User: The target is a DUF393 domain-containing protein from Halobacteriales.

Target sequence: MSDYPPRLVYDDECGFCTWCARVADDLGEFELVGFHELTPDQRARLPDDYETCAHLLTDDAVYDCGEAMEQAIARIHPAFDAAVEVLREVPGYPSLREKLYRWGADRRDWWGKIVRCDPPATD

Starting minibinder: GPPSRATRRVRELAAEATRRLRELAENPDDHDENAEEIHRFLKELVRIVDENPDDPEAAALTVVNMRLHLFA

Predicted starting complex, target first:
Amino acid sequence: MSDYPPRLVYDDECGFCTWCARVADDLGEFELVGFHELTPDQRARLPDDYETCAHLLTDDAVYDCGEAMEQAIARIHPAFDAAVEVLREVPGYPSLREKLYRWGADRRDWWGKIVRCDPPATD
Amino acid sequence: GPPSRATRRVRELAAEATRRLRELAENPDDHDENAEEIHRFLKELVRIVDENPDDPEAAALTVVNMRLHLFA
């Protein structure tokens, strides 16, 4: 059984989040899974507060929040994988990555006023 | 040494995209067109990196730019 693309889990009620996911999939190869499309097996792999972040599900690992988007970017091109590995060696980088992710993601409705796609789910 | 041509091109595009993003935030009337413009910018950065496989600096700058635009 061959591996299928990594699953990029995103907030499918959020226009900005939908845009981010679709751009990532255009640049790379991902299966996009909205929060409302999660299967029970996929949901079981996610943390209880999964709705606060994007996630990347691979066969081997679950990445959350800033690390999820970093790992998605790393999978777009081999040169990006190499660049991400170098960046991760910079002292303080993982902490800064997550702080910037949280700042941006907490304001996702605001970003959606500037850049968005129609989200597949409404609530 | 001086940055490569690819790295200079990535820097120029990133600076232009930043200016355009600020202008778009001040006038958020056409978010569909805004979304397409930024998408094209990111796609162009990936193309530059793909065409210059021996330039790790251009790849690193592109990763940083993607992180600044794709964070939700």

Reply: Every structure and outcome here reflects a computed view of the interface, not a lab measurement.

User: Label the T62Y/F71L candidate as gain, loss, or neutral for binding.

Reply: A large predicted loss. In the starting binder, T62 on helix 3 rests against target F80, and F71 in the C-terminal loop meets target F16, G104 and W111. The candidate cannot be placed reliably on the target, so neither replacement can be singled out. The starting design remains the current lead.

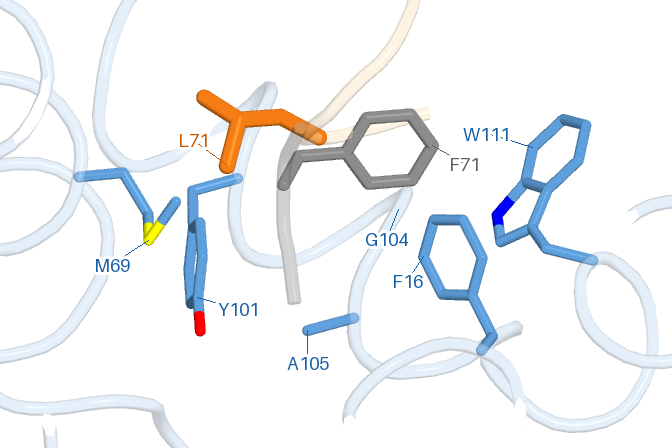
F71L is shown with the old side chain in gray, the new one in orange, and target residues including F16, G104 and W111 in blue. Dashes in these pictures mark polar contacts in a single prediction; the text follows the consensus of the predictions, so the two can differ.

User: Should A35M be avoided?

Reply: Not necessarily; it is predicted to be neutral. Binder A35 on helix 2 touches target W19 and hydrogen-bonds to it through the backbone. Methionine loses that bond but reaches target V115. Nearby, binder H31 gains hydrogen bonds to the target backbone while binder N34 loses its own. These shifts may cancel, and the replacement is not kept.

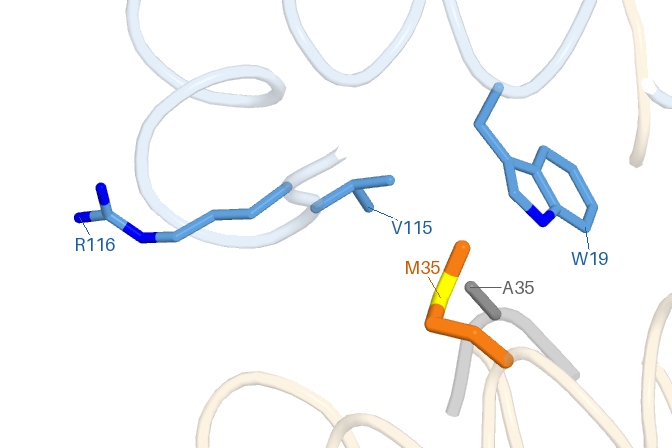
A35M is shown beside target W19, V115 and R116.

User: Claim: D32E/A72P binds better than the current lead. Agree or disagree?

Reply: Disagree; modelled binding is about equal. Binder D32 on helix 2 only grazes target R116, and glutamate finds no lasting partner. At the binder's tip, A72 touches target F16 and C17, whereas proline meets target C17, C20, A54 and M69 and makes a backbone hydrogen bond to target Y101. The added contacts bring no clear advantage, so the lead stands.

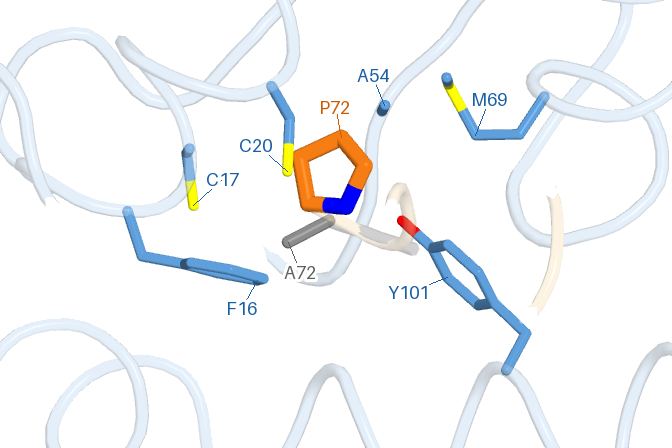
A72P is shown among target F16, C17, C20, A54, M69 and Y101.

User: Is M66W a gain, a loss, or neutral?

Reply: A predicted loss. Binder M66 on helix 3 lies against target I73 and F80. Tryptophan also reaches target L27 and I76, but binder R67 loses target I73 and binder L70 loses target V23. The rigid ring probably crowds its neighbors where flexible methionine fits, and M66 stays.

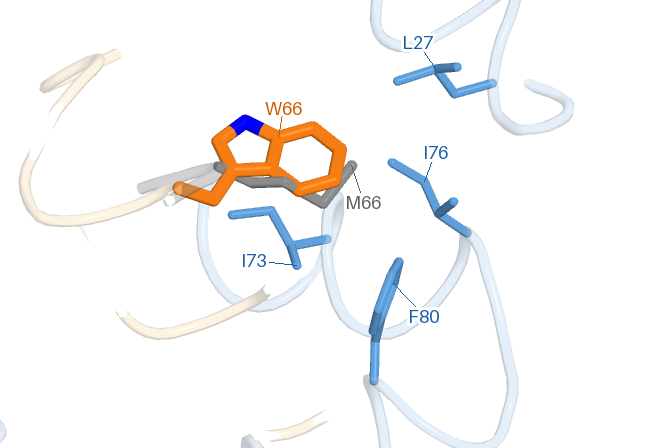
M66W is shown with target L27, I73, I76 and F80.

User: Should A59V be avoided?

Reply: Not necessarily; computed binding is about the same. Binder A59 on helix 3 touches target A79, and valine extends to target F80. Binder V46 picks up target I76 while binder V63 lets go of target I73, which looks like an even hydrophobic trade. The lead is unchanged.

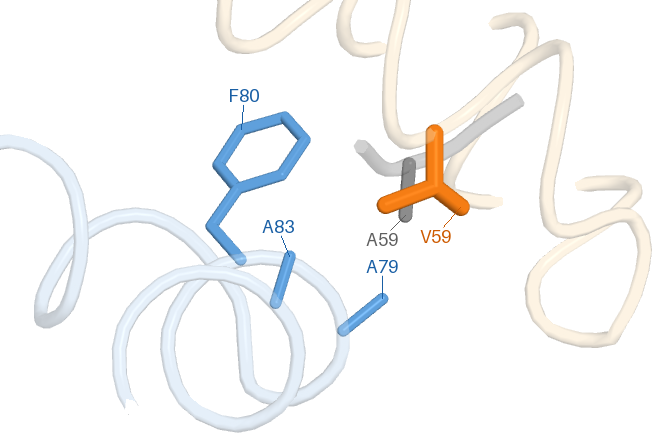
A59V is shown near target A79, F80 and A83.

User: Claim: A25M/F71P is a better binder than the current lead. Agree?

Reply: Disagree; it is predicted to bind far worse. Binder A25 on helix 1 sits against target I114, and binder F71 against target F16, G104 and W111. No dependable complex emerges with the replacements. Methionine might crowd its site, or proline might distort the loop, but their effects cannot be separated. Neither is kept.

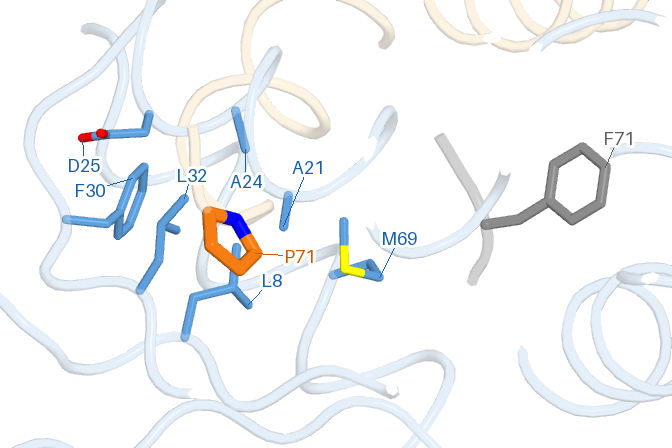
F71P, laid onto the earlier design's pose, is shown with target residues including L8, A21, F30 and M69.

User: Label H31N as gain, loss, or neutral.

Reply: A large loss in predicted binding. Binder H31, near the start of helix 2, leans on target R116. Asparagine is smaller and lacks the ring, so it may support that contact poorly, but there is no trustworthy pose to show the cause. The lead keeps histidine.

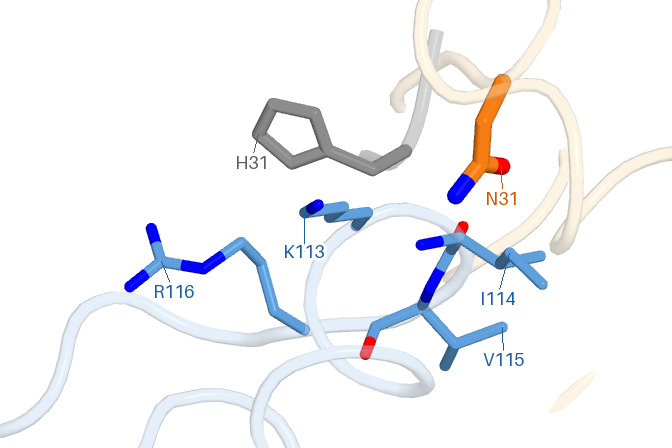
H31N, laid onto the earlier design's pose, is shown beside target K113, I114, V115 and R116.

User: Should A59V/A72R be avoided?

Reply: Not necessarily; the pair is modelled as neutral. Binder V59 again adds target F80. Binder R72 leaves alanine's contact with target C17 and takes over target F16, G104 and W111 from binder F71, which shifts to target M69. One side chain seems simply to stand in for another, and the lead holds.

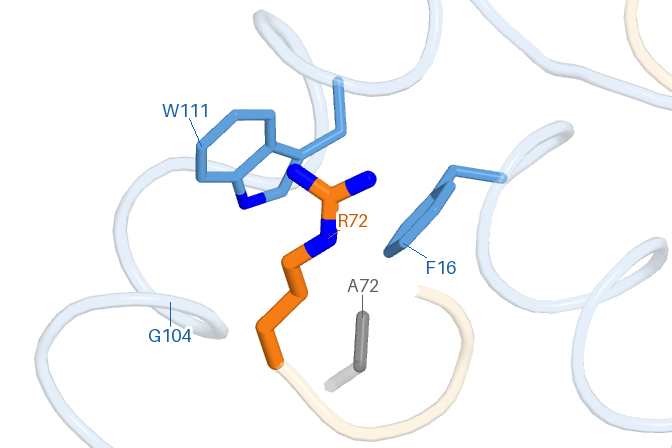
A72R is shown with target F16, G104 and W111, with the old binder laid onto the new pose.

User: Claim: P28W/A72Y binds better than the current lead. Agree or disagree?

Reply: Disagree; expected binding is much weaker. Binder P28, in the loop after helix 1, touches target I114, and binder A72 touches target F16 and C17. With large aromatics at both sites, no convincing placement is found. Crowding is plausible, though either replacement could be responsible. Both are dropped.

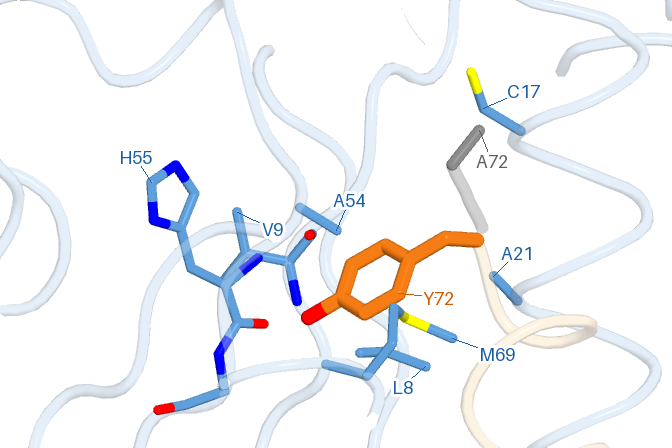
A72Y, laid onto the earlier design's pose, is shown with target residues including C17, A54, H55 and M69.

User: Gain, loss, or neutral for H31M?

Reply: A predicted loss. Where binder H31 contacts target R116, methionine also reaches target K113 and I114, but binder A35 loses its backbone hydrogen bond to target W19. The longer chain may nudge helix 2 out of position. It is not carried forward.

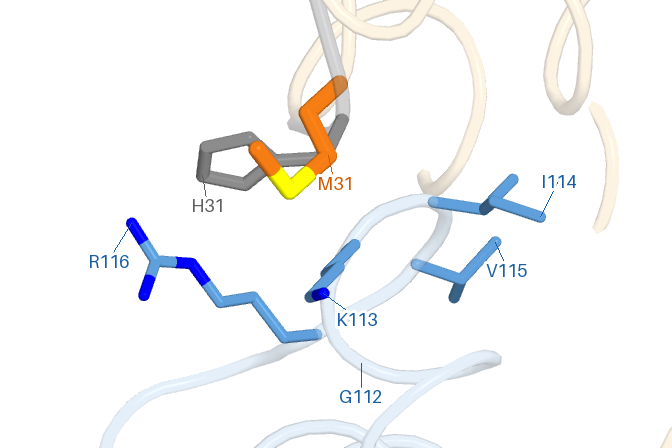
H31M is shown along target G112 through R116.

User: Should R67Q/F71Q be avoided?

Reply: No, it boosts predicted binding and becomes the current lead. Binder R67 on helix 3 lies against target E70, I73 and R97 and hydrogen-bonds to the backbone of target G66. Glutamine keeps target I73 and bonds to target Y93 instead. Binder Q71 gives up the ring's contacts with target F16 and W111, keeps target G104, and bonds to the backbone of target L100. Binder A72 also gains target C20 and a backbone hydrogen bond to target Y101.

The new bonds may help, as may removing a positive charge beside target R97, but the credit belongs to the pair.

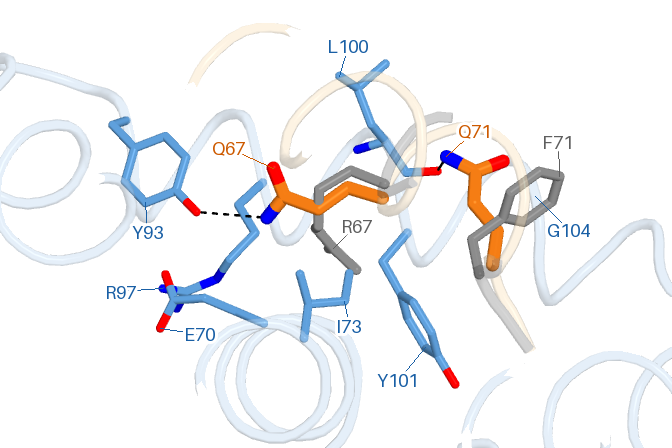
R67Q/F71Q is shown with target residues including I73, Y93, R97, L100 and G104.

User: Claim: adding H31P makes a better binder than the current lead. Agree?

Reply: Agree, it is predicted to bind better. Proline keeps histidine's contact with target R116 and adds target K113 and V115. Binder Q71 gains target F16, while binder A72 loses target C20 and Y101. Since asparagine and methionine both fare worse than histidine here, the benefit may come from a compact ring that steadies the start of the helix. The lead is now H31P/R67Q/F71Q.

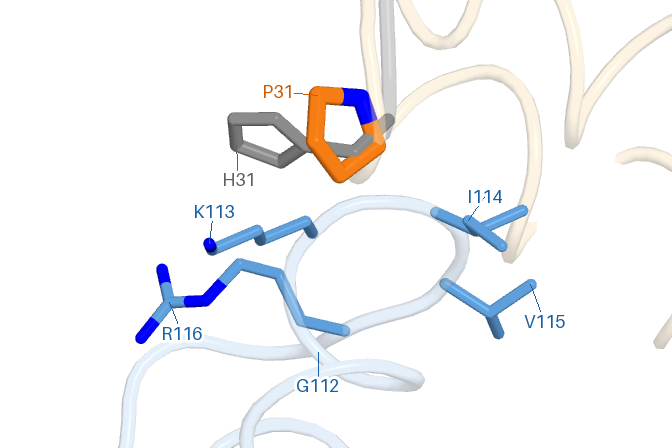
H31P is shown along target G112 through R116.

User: Label I38K as gain, loss, or neutral.

Reply: A large computed loss. Binder I38 on helix 2 presses against target W19, and with lysine the binder has no reliable position on the target. Burying a charge at this nonpolar contact is probably costly. The lead stays as it is.

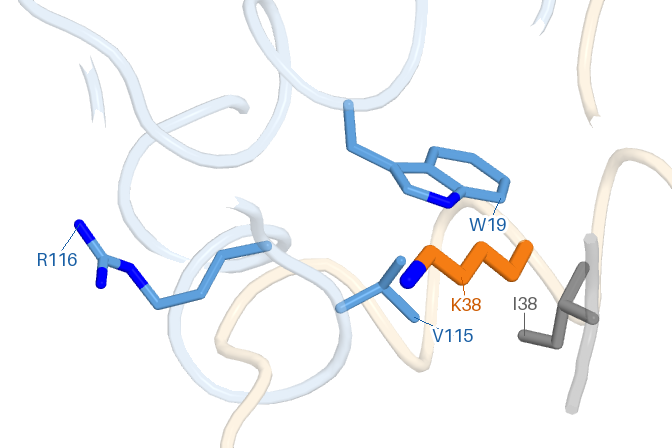
I38K, laid onto the earlier design's pose, is shown with target W19, V115 and R116.

User: Should L21R/L68F be avoided?

Reply: Yes, predicted binding drops. Binder L21 on helix 1 just brushes target I114, and arginine settles against target W111. Binder L68 on helix 3 skims target L100, while phenylalanine holds no stable contact. Binder P31 also loses target V115. These small shifts do not clearly explain the drop, and the pair is set aside.

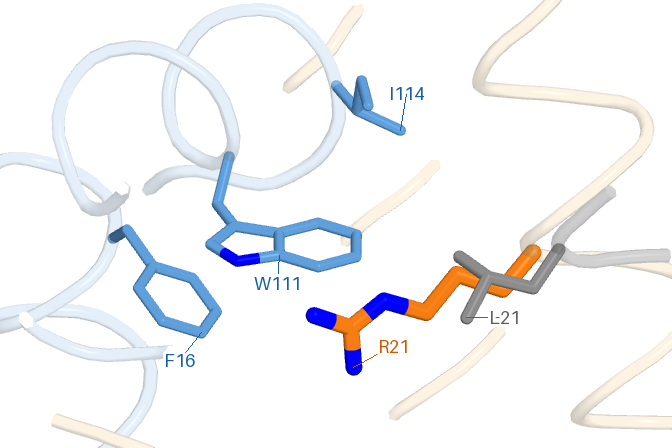
L21R is shown near target F16, W111 and I114.

User: Claim: K43R/L70V binds better than the current lead. Agree or disagree?

Reply: Disagree; it is modelled to bind worse. On helix 2, binder R43 preserves lysine's salt bridge to target D26 and its contact with target L27. In the terminal loop, binder L70 spans target W19, C20, V23 and M69, but valine reaches only C20. Binder Q71 loses target F16 too, although binder V46 and Q67 gain target I76 and M69, respectively. Valine's shorter reach is a likely cause, but it is not tested alone. Neither replacement is kept.

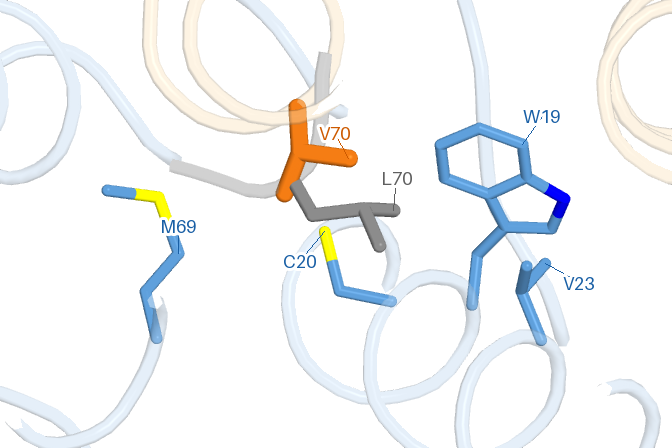
L70V is shown among target W19, C20, V23 and M69.

User: Is I38M a gain, a loss, or neutral?

Reply: A predicted gain, and it joins the current lead. Binder M38 rests on target W19 just as isoleucine does, and binder P31 gains a backbone-to-backbone hydrogen bond with target R116. Methionine is unbranched and, unlike lysine, uncharged, so it may let the helix settle while keeping the contact nonpolar.

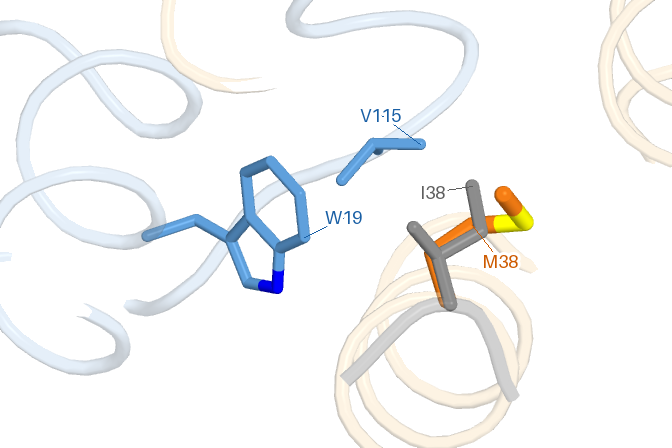
I38M is shown beside target W19 and V115.

User: Which candidate is best overall?

Reply: H31P/I38M/R67Q/F71Q, which has a confidently modelled interface and is predicted to bind far better than the start.

Its sequence: GPPSRATRRVRELAAEATRRLRELAENPDDPDENAEEMHRFLKELVRIVDENPDDPEAAALTVVNMQLHLQA

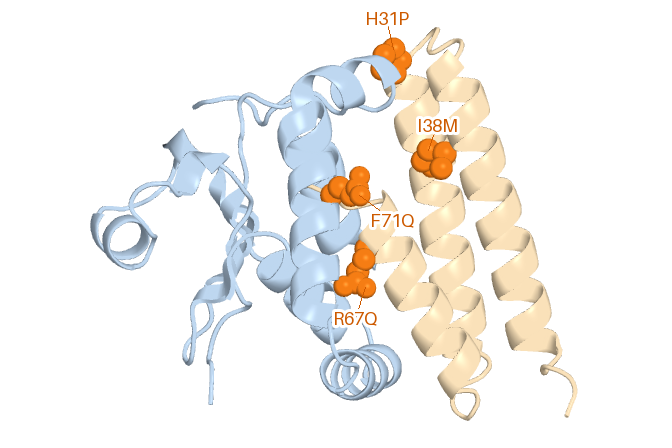
The whole final complex is shown with the target in pale blue, the binder in pale orange, and the H31P/I38M/R67Q/F71Q side chains as orange spheres.

User: What does this target want from a binder?

Reply: The predictions favor nonpolar coverage around target W19 and F80. Binder A35, M38, L42 and L70 cover the first, with methionine preferred at 38 and leucine's reach apparently useful at 70. Binder V46, V49, A59, T62, V63 and M66 cover the second with small or medium side chains.

Polar contacts complete the modelled interface. Binder H39 and K43 pair with target D26, binder D50 with target H77, and binder N34 with the backbone of target I114. Glutamines at binder 67 and 71 are favored together, bonding to target Y93 and the backbone of target L100 and A105. Proline is favored at binder 31, against target K113, V115 and R116.

The predictions argue against lysine at binder 38, tryptophan at 66, and asparagine or methionine at 31. They also disfavor T62Y/F71L, A25M/F71P, P28W/A72Y, L21R/L68F and K43R/L70V, though only as pairs. Reaching more of the target is not enough, particularly when neighboring binder residues lose their own contacts.